# Side chains at the interface of a nanobody and a TetR family regulator

The target is a TetR family transcriptional regulator from Streptococcus, possibly just one domain of it.

Target sequence: MSYFEERFQQIYEKFLFSLKIYSYDSSRREACYQDCLGEMDSLFLRHDTHDLFAKKLLDCKNAFQRKVKKAYLGI

Starting nanobody: QVQLVESGGGLVQAGGSLRLSCAASGNILSSYRMGWYRQTPGSQRELVATIGLSRSTPAGNTNYVDSVKGRFTISGDNAKNTVYLQMSSLKPEDTAVYYCNLRNTLSIDDDDDEYWGQGTQVTVSS

Predicted complex (target, then binder):
């Protein structure tokens, strides 16, 4: 879990910085969001909910995605 | 609700090519991601390729698992809500059921809307 949390923090900080840079450009803000979600896809390469570790990983991915979405929407 | 229909799978010799298509219909939001995953019996479903799609920007970033980089290309047609996976230099290791996935990325509730197709078999003979 610390590996995924550390990697997410790096992705999230880059994303927040990009949002500040492009604060007045909705198309570039949207591109930053999609880029962030793409990096999340790379971080969570497997998609499986059959065992406890896989479910824990899926819950982690969902929590990270919610945090990114809230930052994007300003909520 | 969103429905996904995959097509283009089949049997092909090693070194050959296939093009998978996935057409999405239903309540699709203005910003979403689509992708292809694959699964062999007894293994976890793995990401193959994903692409960001938006009505306000051209088809966006792509991501690939390392084992298919340089051989597979994902592309999207926003007007048709369709993604394609061009598979080239196919290997027996690519044999799997390929599943299309769509995620609505702007859903307000706590869950992203995520949808899966029924799967299409790709078999690569040696």
């Amino acid at each position: 879990m610390s590996y995924f949390e550390e990697r997410f923090q790096q992705i999230y900080e880059k994303f927040l910085f990009s949002l500040k840079i492009y604060s007045y450009d909705s198309s570039r803000r949207e591109a930053c969001y999609q880029d962030c979600l793409g990096e999340m896809d790379s971080l969570f390469l497997r998609h499986d909910t059959h065992d406890l570790f896989a479910k824990k990983l899926l819950d982690c991915k969902n929590a990270f995605q919610r945090k990114v979405k809230k930052a994007y929407l300003g909520i | 609700q969103v429905q996904l229909v995959e097509s283009g799978g089949g049997l092909v010799q090693a070194g050959g090519s296939l093009r998978l298509s996935c057409a999405a219909s239903g309540n699709i939001l203005s910003s979403y991601r689509m992708g292809w995953y694959r699964q062999t019996p007894g293994s976890q479903r793995e990401l193959v390729a994903t692409i960001g799609l938006s009505r306000s920007t051209p088809a966006g970033n792509t991501n690939y698992v390392d084992s298919v980089k340089g051989r597979f290309t994902i592309s999207g047609d926003n007007a048709k809500n369709t993604v394609y996976l061009q598979m080239s230099s196919l290997k027996p290791e690519d044999t799997a059921v390929y599943y299309c996935n769509l995620r609505n990325t702007l859903s307000i509730d706590d869950d992203d809307d995520e949808y899966w197709g029924q799967g299409t078999q790709v078999t690569v003979s040696s």

The nanobody lies along the target helix bearing E30, Y33, Q34, L37 and D41, which all three of its binding loops touch. CDR3 also reaches the target's R66, K69 and Y72, while the framework meets the target loop from L45 to D48. Residues are numbered sequentially along each chain, not by an antibody scheme.

Every structure and every change in binding described here comes from computation, not measurement. Each variant is built on the current lead and compared with it, beginning with the starting design.

1. As for G to D at position 52 with L to Q at position 106, the binder is predicted to end up binding far worse. In the lead, G52 in CDR2 only grazes the target's Q34, and L106 in CDR3 rests against the target's Y33 and Y72. The variant has no reliable pose. Aspartate may crowd a tight spot, and glutamine may suit the aromatic rings poorly, but the two effects cannot be separated.

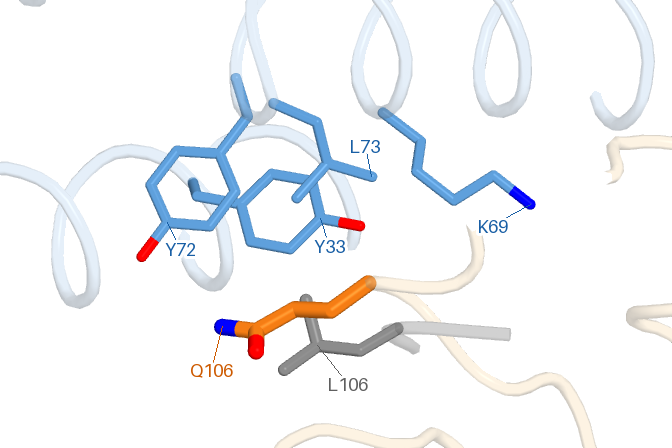
The L106Q swap near the target's Y33, K69, Y72 and L73, with the old side chain gray, the new one orange and target residues blue. Dashes in these pictures mark polar contacts in a single prediction; the text follows the consensus of the predictions, so the two can differ.

2. Here T to E at position 50 is examined together with D to S at position 110. Predicted binding is greatly diminished. T50 in CDR2 hydrogen bonds to and sits against the target's D41, while D110 in CDR3 leans on the target's R66. No convincing complex emerges for the variant. Glutamate would put one negative charge beside another, a plausible cause, though removing an acid near R66 could also contribute.

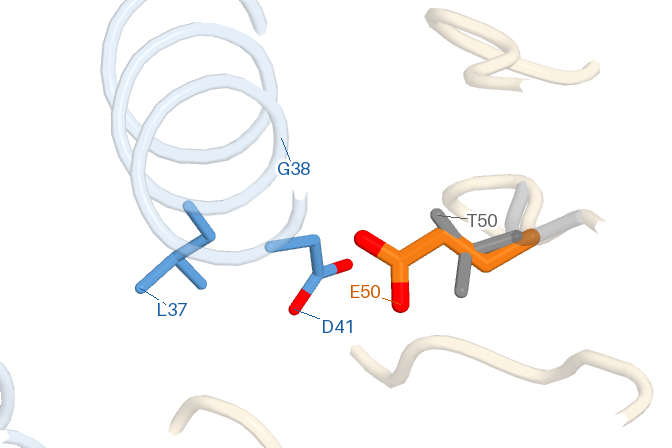
The T50E swap near the target's L37, G38 and D41, with the variant laid onto the earlier design's pose.

3. In the variant with S to W at position 54, the binder's modelled hold on the target is weaker. This CDR2 serine hydrogen bonds to the target's E30. Tryptophan instead lies across E30, A31 and Q34, and two more hydrogen bonds disappear: binder S31 to E30, and binder N63 to the backbone of target G38. The added surface apparently does not repay the lost polar contacts.

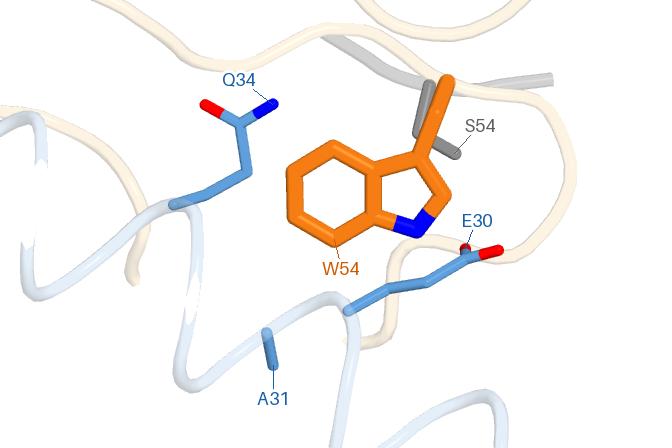
The S54W swap beside the target's E30, A31 and Q34.

4. Swapping S to I at position 31 and E to D at position 114 earns a favorable prediction. S31 in CDR1 hydrogen bonds to the target's E30 and Q34, whereas isoleucine nestles against both and reaches Y33 and Y72 as well. The binder's L53 also gains a backbone hydrogen bond to Q34. In CDR3, E114 only brushes the target's H47, and D114 has no lasting contact. Nonpolar packing against the tyrosines is the likelier explanation, although neither swap is tested alone. This variant becomes the current lead.

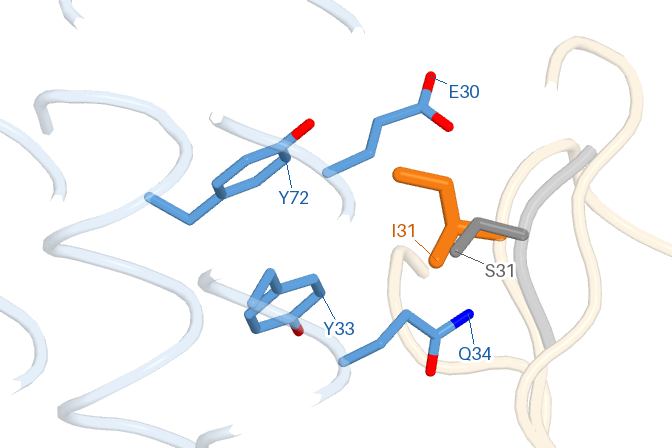
The S31I swap among the target's E30, Y33, Q34 and Y72.

5. The binder bearing D to E at position 111 is expected to engage the target about as tightly as the current lead does. D111 in CDR3 forms a salt bridge with the target's R66, and the longer glutamate finds no consistent partner. That bridge seems to contribute little, as is common for ion pairs exposed to water. The lead keeps D111.

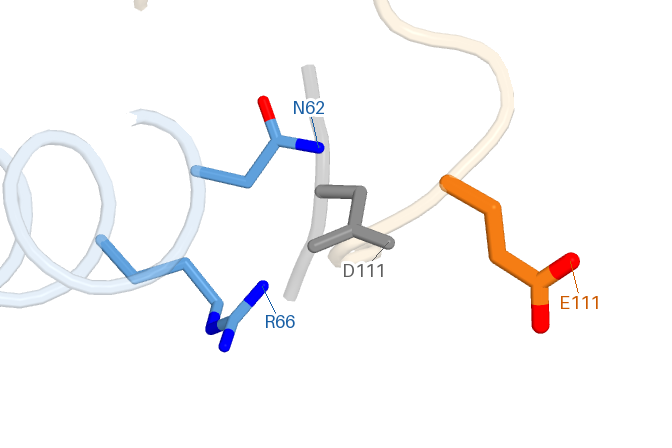
The D111E swap near the target's N62 and R66.

6. With R to S at position 103, the binder ends up with about the same predicted binding. R103 in CDR3 forms a salt bridge with the target's D41 but also sits near the like charge of the target's K61. Serine gives up both, so the lost attraction and relieved repulsion may cancel. Other contacts shift too: the binder's N104 gains a backbone hydrogen bond to the target's Y33, while its R33 loses a bond to the backbone of target Q34. The swap is not kept.

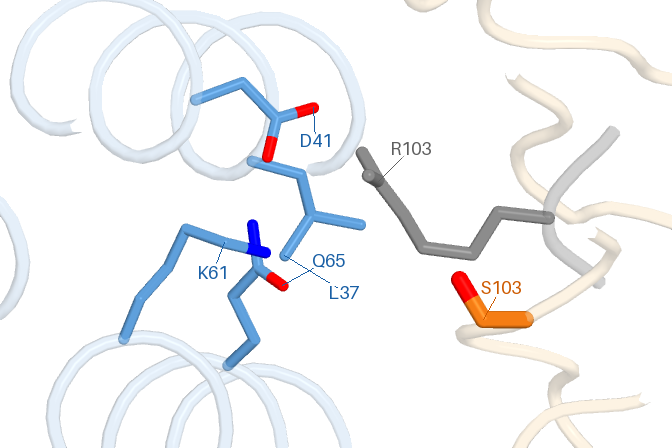
The R103S swap near the target's L37, D41, K61 and Q65.

7. Next comes T to S at position 57. Computed binding is essentially unaffected. T57 in CDR2 rests on the target's S27, while serine, a methyl group smaller, hydrogen bonds to the target's E30 instead. One modest contact appears to replace another, and the lead stays as it is.

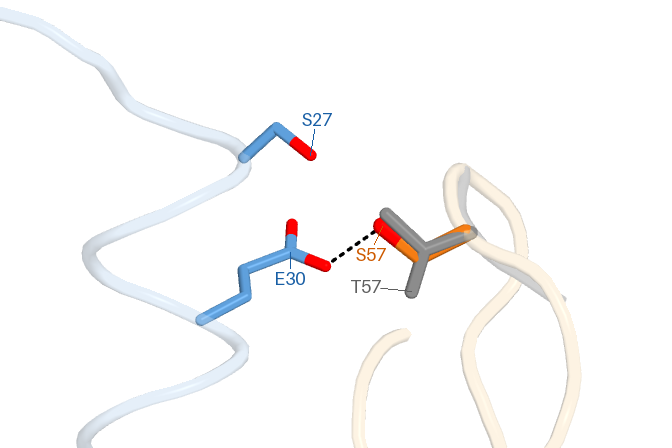
The T57S swap beside the target's S27 and E30.

8. In the variant with Y to M at position 32 and L to F at position 106, the predicted grip is weaker. Position 32 in CDR1 keeps its backbone hydrogen bond to the target's Q34. The lead's L106 fits against the target's Y33, Y72 and L73, but phenylalanine only skims K69 and L73, and the neighboring binder T105 loses touch with target L37. Despite new contacts from binder N63 and R103, a poor fit for the larger ring may explain the drop, though M32 is not ruled out.

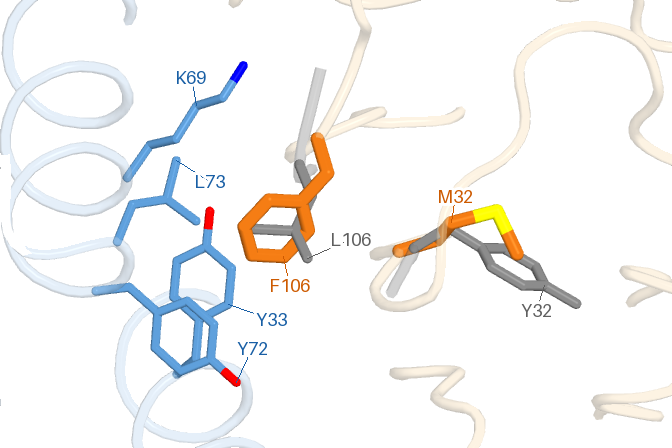
The L106F and Y32M variant, with the target's Y33, K69, Y72 and L73.

9. For R to T at position 33, the computed verdict is strongly unfavorable. The binder's R33, in CDR1, hydrogen bonds to both the side chain and backbone of the target's Q34, lies along L37 and forms a salt bridge with D41. With threonine, no dependable pose is found. A short, neutral side chain presumably cannot span these partners, and because this swap comes alone, the loss can be assigned to it.

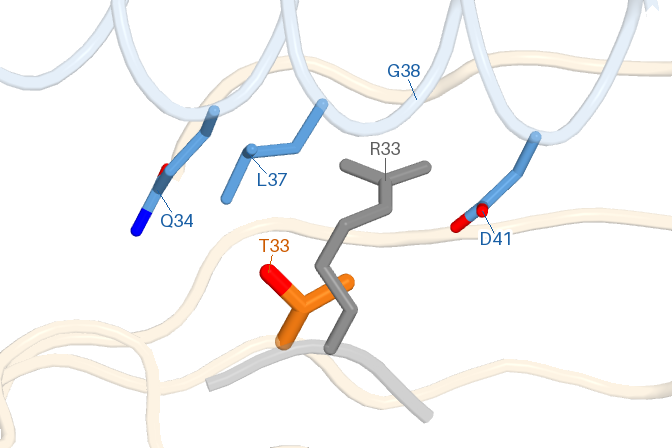
The R33T swap near the target's Q34, L37, G38 and D41.

10. The binder bearing R to N at position 103 and L to W at position 106 is predicted to engage the target far less tightly than the current lead does. The swaps remove the arginine between the target's D41 and K61 and the leucine against its Y33, Y72 and L73. No trustworthy pose remains to inspect. Serine is tolerated at 103, which makes the bulky tryptophan a suspect, but asparagine may carry a cost of its own.

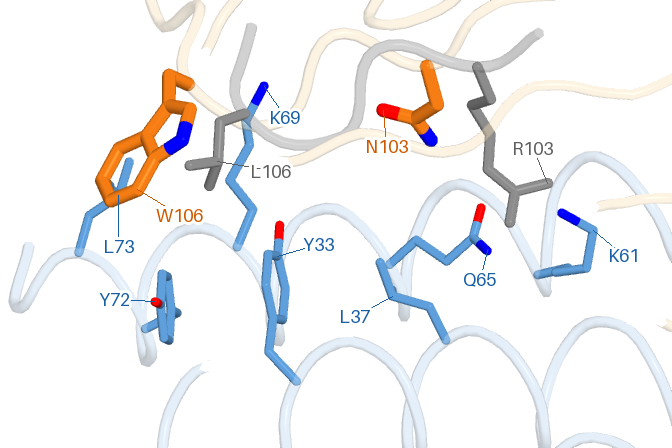
The L106W and R103N swaps near the target's Y33, L37, K61, Q65, K69, Y72 and L73.

11. As for T to N at position 50 with G to T at position 52, modelled binding ends up much worse. In the lead, these CDR2 positions supply a hydroxyl to the target's D41 and a glancing contact with its Q34. The variant cannot be placed with confidence. Asparagine can donate a hydrogen bond but has a different shape, and any side chain at 52 may crowd the site or distort the loop. Either could be responsible.

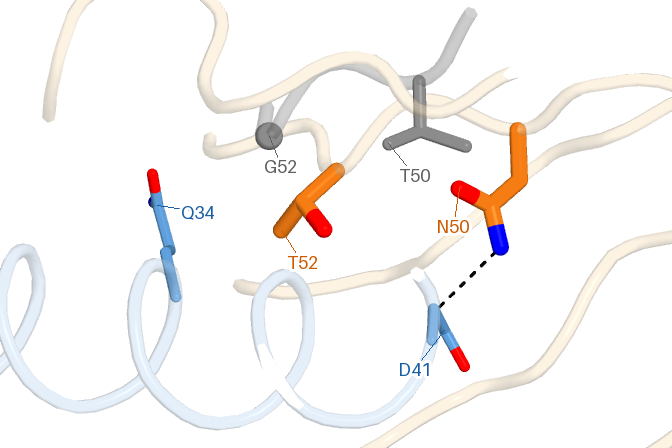
The T50N and G52T swaps near the target's Q34 and D41.

12. Here R to Q at position 33 is paired with L to I at position 106. Expected binding is sharply diminished, and no credible pose results. Glutamine lacks the charge and reach that tie the binder's R33 to the target's D41, which fits the result with threonine. Isoleucine branches closer to the backbone than leucine and may sit differently against the target's tyrosines, but its share of the loss is unknown.

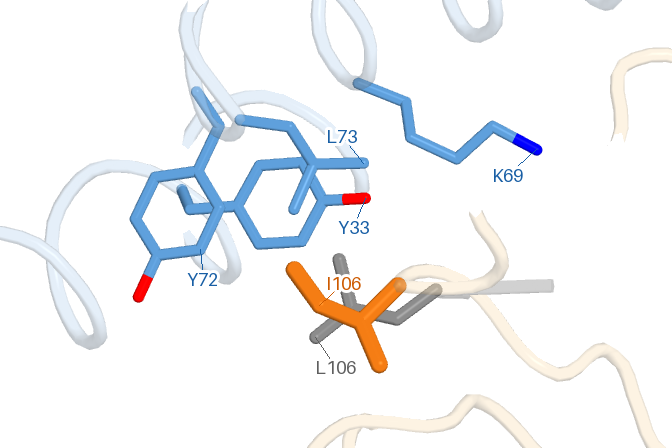
The L106I swap near the target's Y33, K69, Y72 and L73.

13. In the variant with I to L at position 31 and S to R at position 56, the modelled hold is about unchanged. Leucine covers the same target residues as isoleucine: E30, Y33, Q34 and Y72. In CDR2, arginine turns the hydrogen bond from S56 to E30 into a salt bridge. Both swaps preserve the existing partners, which may be why little changes, and neither is carried forward.

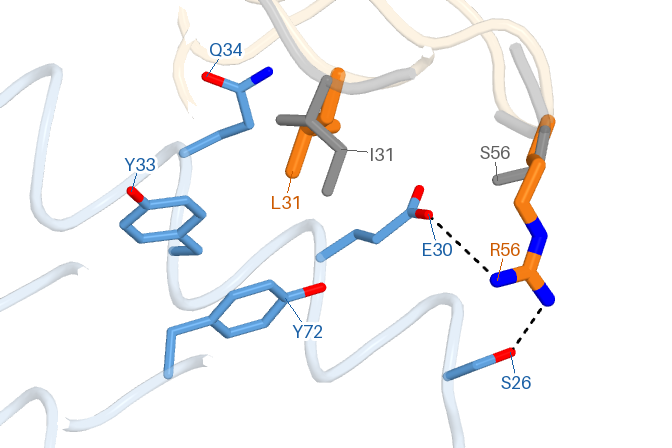
The I31L and S56R swaps with the target's S26, E30, Y33, Q34 and Y72.

14. Swapping I to F at position 31 draws an unfavorable prediction. Phenylalanine touches the same target residues, E30, Y33, Q34 and Y72, so the local contacts do not explain the result. Farther away, the binder's D109 loses its backbone hydrogen bond to target K69, and its D111 loses the bridge to target R66. The larger ring may nudge CDR3 out of position.

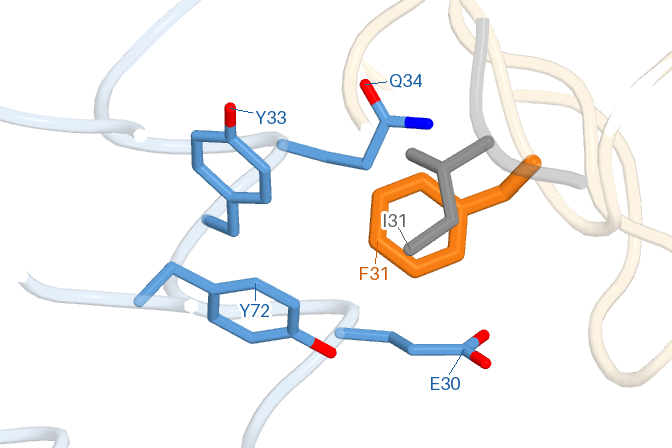
The I31F swap among the target's E30, Y33, Q34 and Y72.

15. The binder bearing R to N at position 103 and D to G at position 111 is computed to engage the target much less tightly than the current lead does. Neither new residue holds a steady contact, so the salt bridges to the target's D41 and R66 both go. The binder's R33, Q44 and L47 also lose contacts. Since each bridge is dispensable alone, the cause may be their joint loss, asparagine itself, or a loop loosened by glycine.

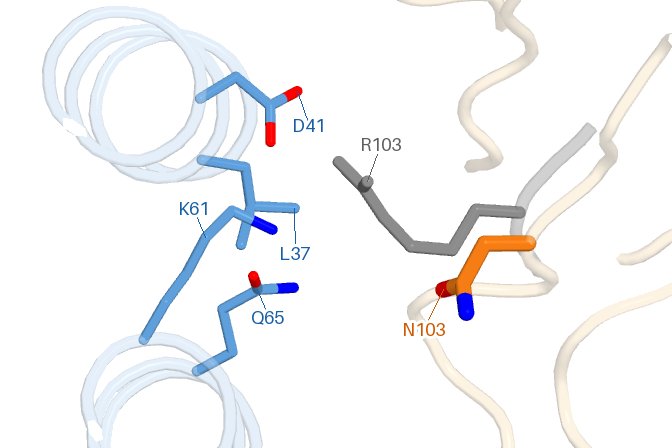
The R103N swap near the target's L37, D41, K61 and Q65.

16. With D to L at position 113, the binder is predicted to end up binding better. D113 in CDR3 has no regular partner, while leucine settles against the target's N62. The binder's R103 leaves target D41 and hydrogen bonds to N62, and the links from binder D109 to K69 and D111 to R66 are lost. Replacing an idle charge in an acidic loop with a side chain that packs appears to outweigh those losses. This variant becomes the current lead.

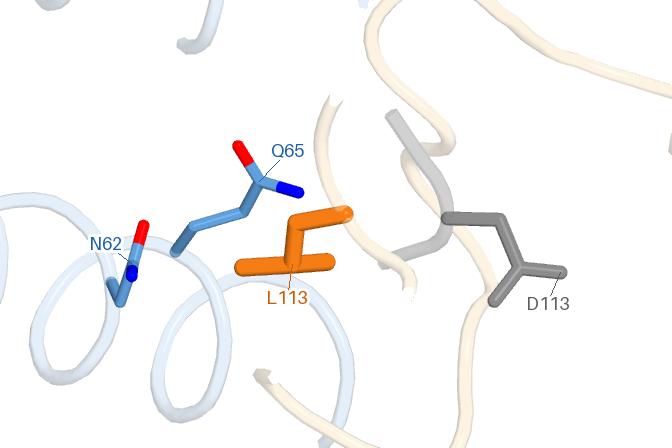
The D113L swap beside the target's N62 and Q65.

The best design overall carries S to I at position 31, D to L at position 113 and E to D at position 114. It is predicted to bind better than the start, with moderate confidence in the modelled interface.

Final nanobody: QVQLVESGGGLVQAGGSLRLSCAASGNILSIYRMGWYRQTPGSQRELVATIGLSRSTPAGNTNYVDSVKGRFTISGDNAKNTVYLQMSSLKPEDTAVYYCNLRNTLSIDDDDLDYWGQGTQVTVSS

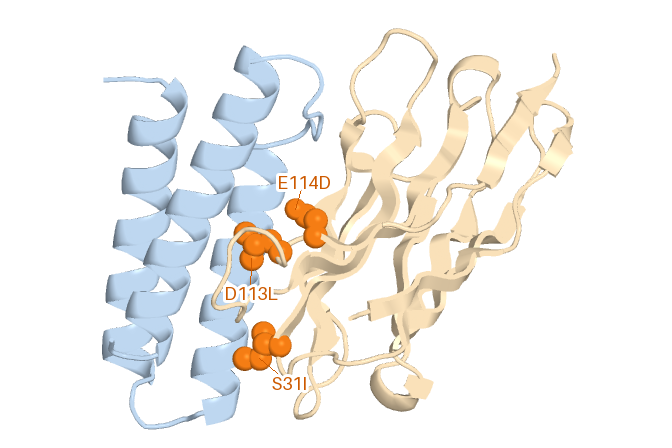
The whole final complex, with the target pale blue, the binder pale orange and side chains that differ from the start as orange spheres.

What does this target want from a binder? The predictions favor arginine at binder position 33, spanning the target's Q34, L37 and D41. They favor a medium-sized aliphatic residue, isoleucine or probably leucine, at 31 against the target's Y33 and Y72, and leucine at 113 against its N62. Small hydroxyl side chains at binder 54, 56 and 57 suit the target's E30, with arginine apparently acceptable at 56. The binder's T50, G52 and L106 are best retained, since every variant altering them fares worse, though always alongside another swap. The framework contacts with the target's L45 to D48 loop persist but are untested.

The predictions argue against large aromatic rings at binder 31, 54 and probably 106, and against shorter, neutral residues at 33. An acid facing the target's D41 and asparagine at binder 103 are also suspect. The salt bridges from binder 103 and 111 look negotiable, as the best design does without both.